Interviewer: The target is CyaY, an iron-sulfur cluster assembly protein from Myxococcia: MAASKYRERARQTMTAIVSAFDDVDADDVDVEEAGDVIHLRFRGGSRCVINTQSPVEQIWLAGEGRGWHFSYDETHGKWVSDKDSDEELFAVIARITKNAVSIDLTF

The starting nanobody, numbered sequentially along its chain, is: QVQLVETGGGLVQAGGSLRLSCAASGSTSRMVIAGWFRQAPGKEREFVATIDTDDGSTYYADSVKGRFTISRDNGKNMVYLQMHSLKPEDTAIYYCAAMAVDVDNPYDAGPYWGQGTQVTVSS

Predicted complex (target, then binder):
């Protein structure tokens, strides 16, 4: 079913995001996961918040005073922004992190 | 902490119109992503509409396209759902959901859900 496929993909995606910070110093980025939400707290006070939105089958992201809606692109196997297909979820997180604390993330 | 409050629900005859409002409390918070969802008794909560409050981009469920319009008023920190041509199938509790940033306290970005407002569409 489409709903269970979304749920498994979203779970794997959220796990991948948290794991990308495994080697990052908590003083640079504090990562908190609670239910369907990841909070990234950057040194300097800025934040990035990522959450799953199962009813719309999206991942929502707030960061840098902006918001993104990501939907899964089955053809290319990645989460892409609804308003700009060139913006991919992991790349946006990496960019926000680089801008905030000058750390290069790999997923 | 941001609280979302929905207003504007009620009883309306089929074919009628309603406008729902969602207000974010907290004098320094700003919604960056907002959406409307609904839940009929015994059913799962379903997506209705979302809006990016920065550029006004919108996204609708197929079942409401052409009948419902999501919009925002950033000066009032409000999001709206204008509903036209209402059908009995639109009967549900309507929930506002949002991610919001607080200019003075960036810790509290959400996601937030309102308590819901009942919409009942009679024949």
């Amino acid at each position: 079913m489409a709903a269970s496929k979304y749920r498994e993909r979203a779970r794997q995606t959220m796990t991948a995001i948290v794991s990308a910070f495994d080697d990052v110093d908590a003083d640079d980025v504090d990562v908190e996961e609670a239910g369907d939400v990841i909070h990234l707290r950057f040194r300097g006070g800025s934040r990035c918040v990522i959450n799953t939105q199962s009813p719309v089958e999206q991942i929502w992201l707030a960061g840098e005073g902006r918001g993104w809606h990501f939907s899964y692109d089955e053809t290319h196997g990645k989460w892409v922004s609804d308003k700009d297909s060139d913006e991919e979820l992991f790349a946006v997180i990496a960019r926000i992190t680089k801008n905030a604390v000058s750390i290069d993330l790999t997923f | 902490q941001v609280q979302l409050v929905e207003t504007g629900g009620g009883l309306v005859q089929a074919g009628g119109s309603l406008r729902l409002s969602c207000a974010a409390s907290g004098s320094t918070s700003r919604m960056v992503i907002a959406g409307w969802f609904r839940q009929a008794p015994g059913k799962e909560r379903e997506f209705v509409a979302t809006i990016d409050t920065d550029d006004g981009s919108t996204y609708y469920a197929d079942s409401v396209k052409g009948r419902f319009t999501i919009s925002r008023d950033n000066g009032k920190n409000m999001v709206y759902l204008q509903m036209h041509s209402l059908k009995p199938e639109d009967t549900a509790i309507y929930y506002c959901a949002a991610m919001a940033v607080d200019v003075d306290n960036p810790y509290d970005a959400g996601p937030y859900w309102g308590q819901g407002t009942q919409v009942t569409v009679s024949s």

Designer: Every structure and binding outcome here is predicted, and none is measured.

Interviewer: The first candidate changes the binder's proline 106 to aspartate in CDR3, where its backbone hydrogen-bonds to the target's Arg47. Does that raise, lower or preserve binding?

Designer: It preserves predicted binding, so the starting design remains the current lead. Asp106 only grazes Arg47, and the binder's Tyr107 loses contact with the target's Arg41. The new negative charge finds no salt bridge.

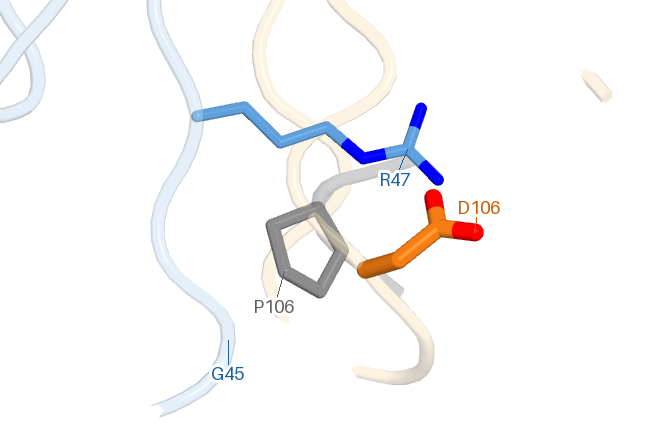
Proline 106 to aspartate near the target's Gly45 and Arg47, with the old side chain gray, the new one orange and target residues blue. Each close-up shows one of several predicted models, with close polar atoms joined by dashes; the text counts only contacts that most of the models share.

Interviewer: Next is aspartate 52 to isoleucine in CDR2, where the aspartate forms a salt bridge with the target's Lys83. Better, worse or a tie?

Designer: Better in the predictions, and this becomes the current lead. Ile52 rests against the target's Gly67, Trp68 and His69, and the binder's Thr50 gains a hydrogen bond to His69. Covering this strand with a nonpolar side chain probably outweighs the salt bridge.

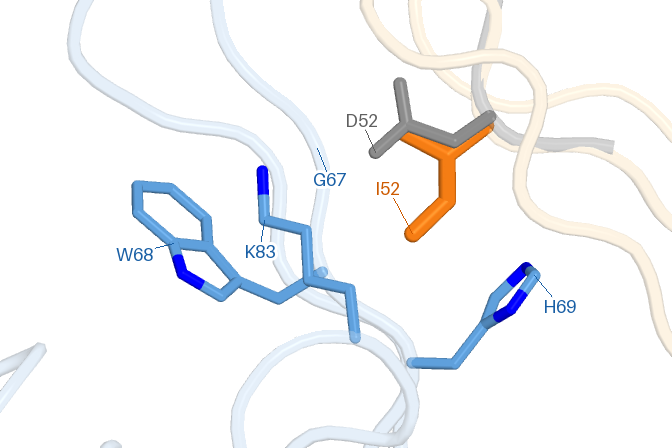
Aspartate 52 to isoleucine, with the target's Gly67, Trp68, His69 and Lys83.

Interviewer: Now threonine 50 to serine in CDR2, with valine 101 to leucine in CDR3. Thr50 touches the target's Trp60 and hydrogen-bonds to His69, while Val101 grazes Gly65. Does binding go down?

Designer: No, predicted binding stays level, and neither replacement is kept. Ser50 packs less against His69, but its hydroxyl retains the hydrogen bond, which may be enough. Leu101 reaches the target's Arg47.

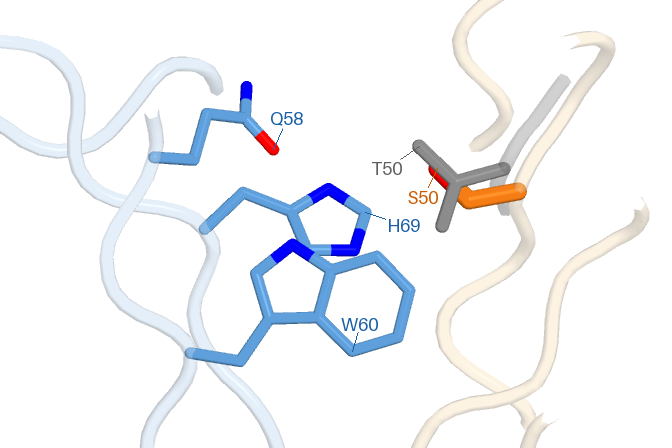
Threonine 50 to serine, with the target's Gln58, Trp60 and His69.

Interviewer: Take glycine 35 to isoleucine in CDR1, where the glycine just brushes the target's Trp60. Does that favor or disfavor binding?

Designer: It strongly disfavors predicted binding, and is dropped. The binder has no reliable placement, so I can only infer that a branched side chain crowds the space Trp60 needs.

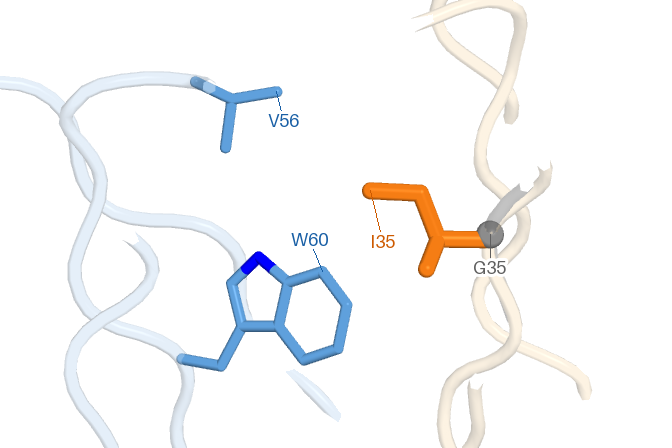
Glycine 35 to isoleucine, with the target's Val56 and Trp60.

Interviewer: What about isoleucine 33 to serine in CDR1, with threonine 50 to leucine? Ile33 lies against the target's Trp60 and Gly67, and Thr50 against Trp60 and His69. Does the binder stick better?

Designer: No, predicted binding is far worse, with no trustworthy complex, and the current lead stands. Serine offers less nonpolar surface, and leucine lacks the hydroxyl that bonds to His69. Either could be responsible.

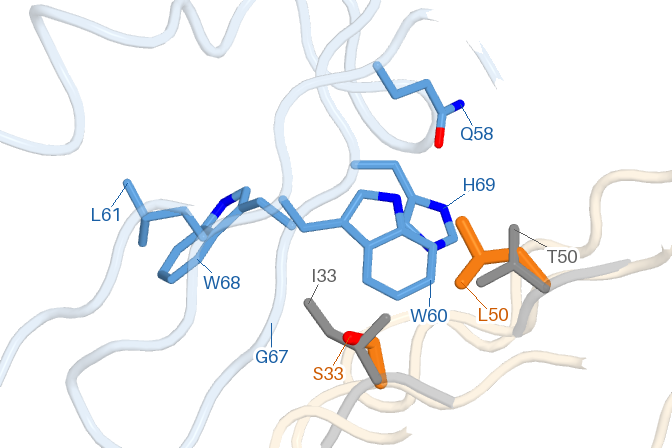
Isoleucine 33 to serine and threonine 50 to leucine, laid onto the earlier pose near the target's Trp60, Gly67 and His69.

Interviewer: In CDR3, Pro106 now skims the target's Gly45 and Arg47, and Asp108 skims Arg47. Would proline 106 to glutamine with aspartate 108 to leucine impair recognition?

Designer: No, predicted recognition holds steady, and the current lead stays. Neither new residue keeps a consistent target contact, suggesting these side chains contribute little.

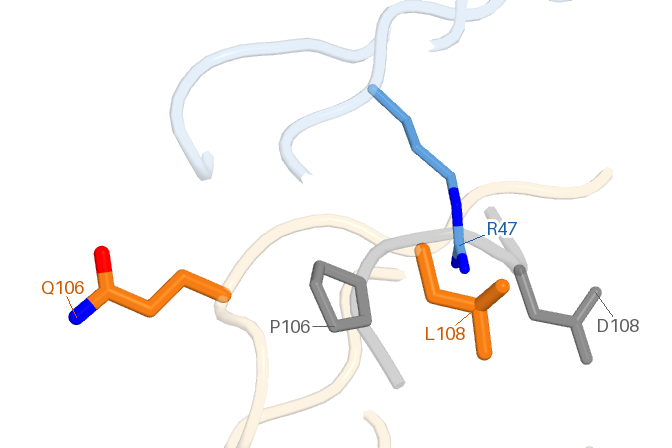
Proline 106 to glutamine and aspartate 108 to leucine near the target's Arg47, with the old binder laid onto the new pose.

Interviewer: Consider isoleucine 52 to arginine, where the isoleucine covers the target's Gly67, Trp68 and His69. Is binding raised, lowered or preserved?

Designer: Predicted binding is lowered, so isoleucine stays. Arg52 hydrogen-bonds to the Gly67 backbone but brings positive charge close to the target's Arg66, and the binder's Thr50 loses its bond to His69. Repulsion and that loss plausibly outweigh the gain.

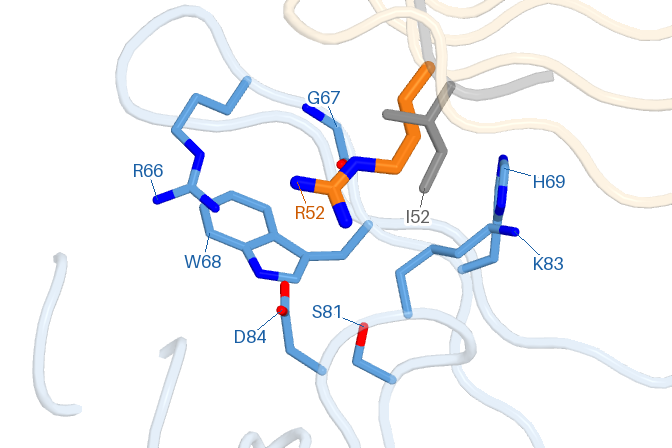
Isoleucine 52 to arginine, with target residues including Arg66, Gly67 and His69.

Interviewer: How would you tag threonine 50 to tryptophan, at the residue touching the target's Trp60 and His69: better, worse or a tie?

Designer: Far worse in the predictions, and it is discarded. No dependable binding arrangement emerges. The large indole probably cannot fit where a small hydroxyl side chain sits.

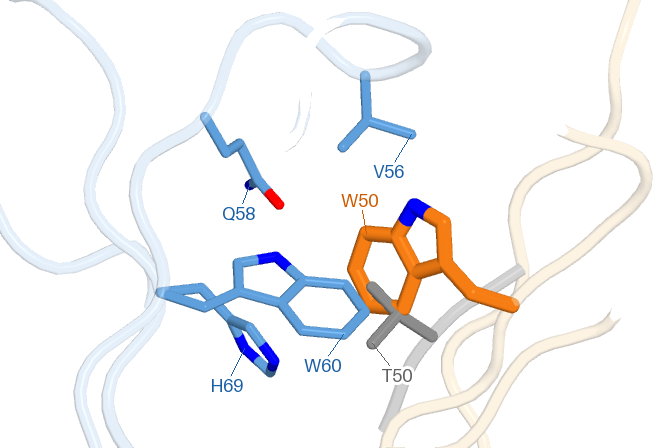
Threonine 50 to tryptophan, with the target's Val56, Gln58, Trp60 and His69.

Interviewer: And threonine 50 to histidine, beside the same Trp60 and His69? Does binding fall?

Designer: Yes, predicted binding falls sharply, again without a convincing pose, so threonine stays. Histidine can form hydrogen bonds, which suggests that polarity is insufficient and small size matters too.

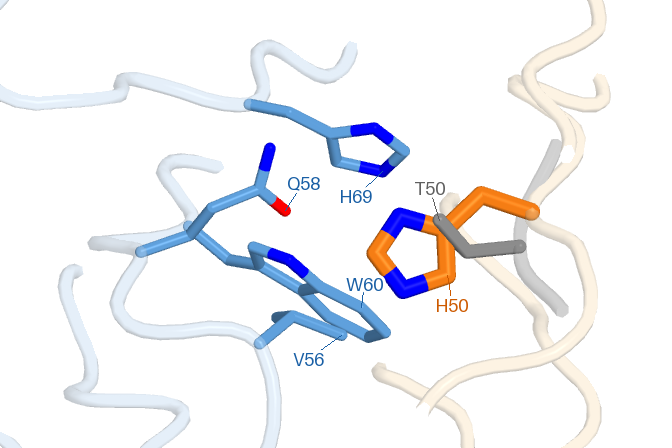
Threonine 50 to histidine, with the target's Val56, Gln58, Trp60 and His69.

Interviewer: Next come aspartate 108 to glutamate and proline 111 to glutamine, both in CDR3. Asp108 grazes the target's Arg47, and Pro111 rests on Val37 and Asn51. Is binding favored or disfavored?

Designer: Neither, by prediction, and the pair is left behind. Glu108 remains peripheral, while Gln111 hydrogen-bonds to Asn51 but leaves Val37. The binder's Arg30 and Tyr107 lose hydrogen bonds, so gains and losses may cancel.

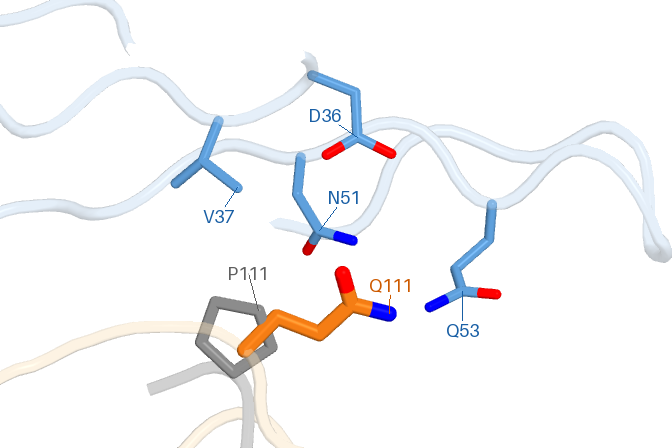
Proline 111 to glutamine, with the target's Asp36, Val37, Asn51 and Gln53.

Interviewer: Now aspartate 54 to tryptophan in CDR2, with tyrosine 107 to threonine in CDR3. Asp54 brushes the target's Gly65 and Arg66. Tyr107 lies against Arg41 and Gly45, its backbone bonded to Arg47. Does binding improve?

Designer: No, it is predicted to be much worse, and neither is kept. The binder's position becomes uncertain. Losing the ring against Arg41 could explain that, but so could the bulk at 54.

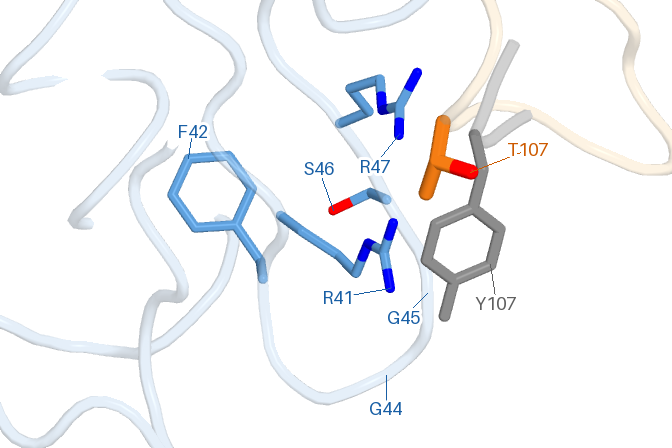
Tyrosine 107 to threonine, laid onto the earlier pose near the target's Arg41, Gly45 and Arg47.

Interviewer: The binder's Ser57, in CDR2, hardly reaches the target's Lys83. Serine 57 to tyrosine would impair recognition: true?

Designer: Not true. Predicted recognition improves greatly, making this the current lead. Tyr57 lies against the target's Asp82 and Lys83 and hydrogen-bonds to the Asp82 backbone, while the binder's Asp55 settles against Lys83. Tyrosine apparently spans a gap that serine cannot, offering both a ring and a hydroxyl.

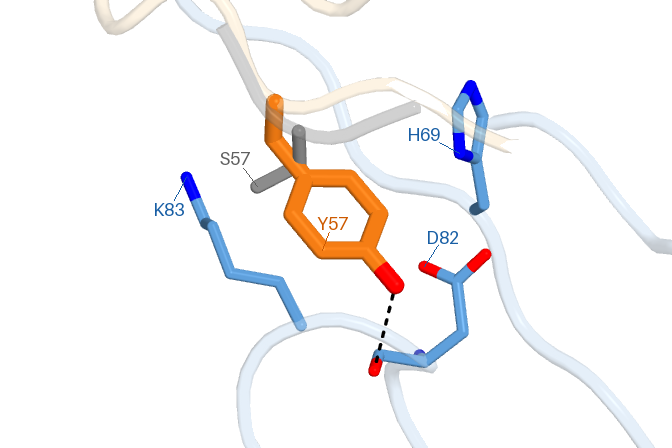
Serine 57 to tyrosine, with the target's His69, Asp82 and Lys83.

Interviewer: Take aspartate 54 to histidine with proline 111 to phenylalanine. Asp54 now skims the target's Arg66 and Lys83, and Pro111 touches Val37 and Asn51. Does binding rise, drop or hold?

Designer: It rises in the predictions, and the current lead takes both. Phe111 sits against the target's Asn51, Gln53 and Trp60, while His54 only brushes Gly65 and Arg66. The binder's Tyr57 also reaches His69. Added aromatic packing is a plausible cause, but neither replacement is assessed alone.

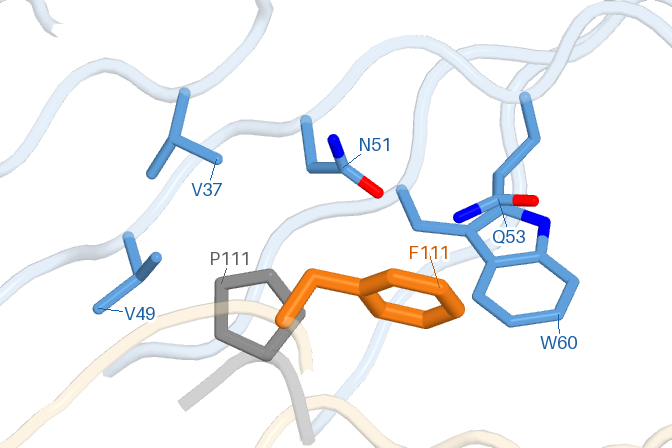
Proline 111 to phenylalanine, with target residues including Asn51, Gln53 and Trp60.

Interviewer: Then tyrosine 107 to serine with glycine 110 to threonine, in CDR3. Tyr107 leans on the target's Arg41, and Gly110 grazes Val37 and Val49. Better, worse or a tie?

Designer: Predicted to be far worse, so the current lead holds. Ser107 has no lasting target contact, and Thr110 only skims His39 and Val49. The missing ring may matter, though replacing glycine could also strain the loop.

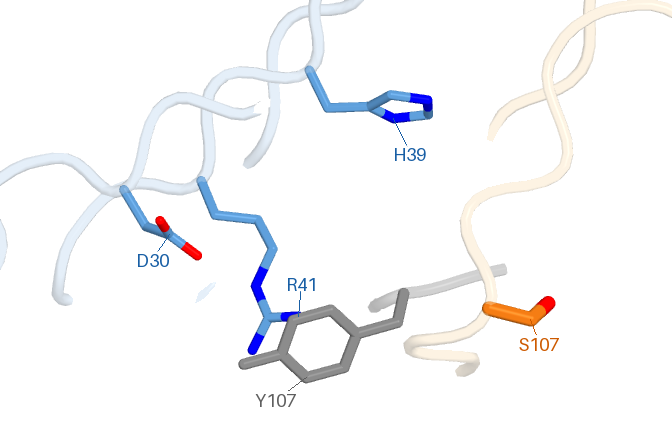
Tyrosine 107 to serine, with the target's Asp30, His39 and Arg41.

Interviewer: What about tyrosine 107 to glutamine with phenylalanine 111 to glycine? Tyr107 meets the target's Arg41, and Phe111 meets Asn51, Gln53 and Trp60. Does binding decline?

Designer: Yes, steeply in the predictions, and both are rejected. Gln107 just brushes Arg47, and Gly111 scarcely reaches Asn51. Both rings' packing is gone, and contacts shift elsewhere, so the loss cannot be assigned to either.

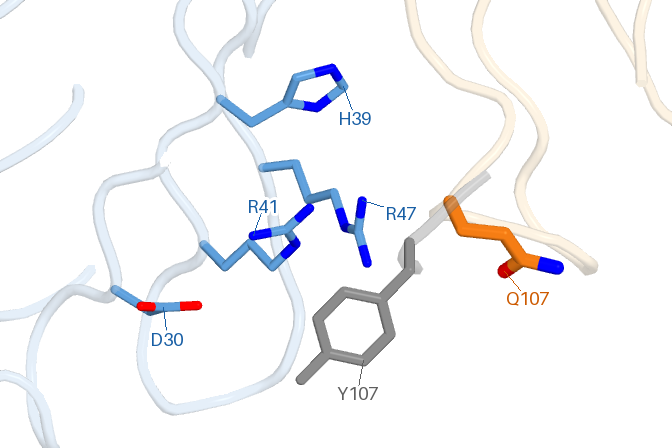
Tyrosine 107 to glutamine, with the target's Asp30, His39, Arg41 and Arg47.

Interviewer: Consider isoleucine 52 to asparagine, where the isoleucine now rests on the target's Gly67 and His69. Does that favor or disfavor binding?

Designer: It heavily disfavors predicted binding, so isoleucine stays. Asn52 hydrogen-bonds to the Gly67 backbone but gives up the packing. The binder's Asp55 loses its salt bridge to Lys83, and Tyr57 leaves His69. With aspartate and arginine also trailing isoleucine, this spot seems to prefer nonpolar contact.

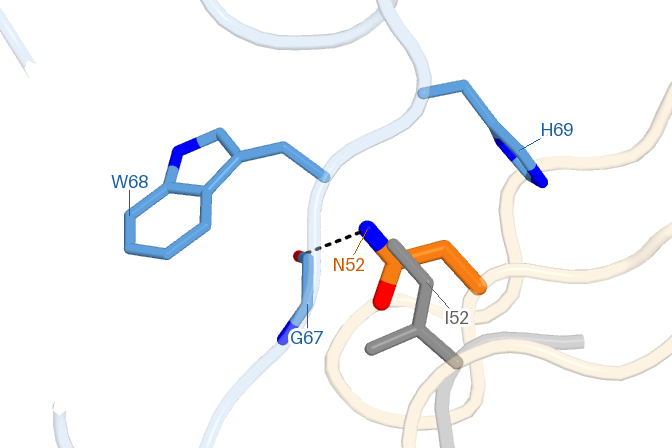
Isoleucine 52 to asparagine, with the target's Gly67, Trp68 and His69.

Interviewer: Which design comes out best overall?

Designer: The one carrying aspartate 52 to isoleucine, aspartate 54 to histidine, serine 57 to tyrosine and proline 111 to phenylalanine. Its interface is confidently modelled, and its predicted binding is far better than the start's: QVQLVETGGGLVQAGGSLRLSCAASGSTSRMVIAGWFRQAPGKEREFVATIITHDGYTYYADSVKGRFTISRDNGKNMVYLQMHSLKPEDTAIYYCAAMAVDVDNPYDAGFYWGQGTQVTVSS

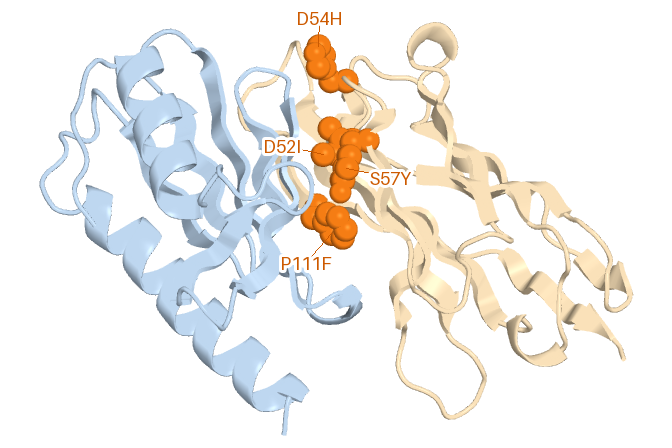
The whole final complex, with the target pale blue, the binder pale orange and side chains that differ from the start as orange spheres.

Interviewer: What does this target want from a binder?

Designer: The predictions favor nonpolar and aromatic cover around the target's Trp60, supplied by the binder's Ile33, Phe37, Met99 and Phe111. The binder's Phe47 and Tyr59 extend that cover over the target's Val56.

Beside the target's His69, they favor a small hydroxyl residue at binder position 50, threonine or serine, and nonpolar isoleucine at 52. At the target's Asp82 and Lys83, they favor tyrosine at 57, with Asp55 providing a salt bridge. Tyr107 against the target's Arg41 looks worth keeping: every candidate lacking it fares far worse, although each carries another replacement too. Positions 106 and 108 appear tolerant.

The predictions argue against bulk at binder positions 35 and 50, against charged or polar residues at 52, and against giving up packing merely to add a hydrogen bond.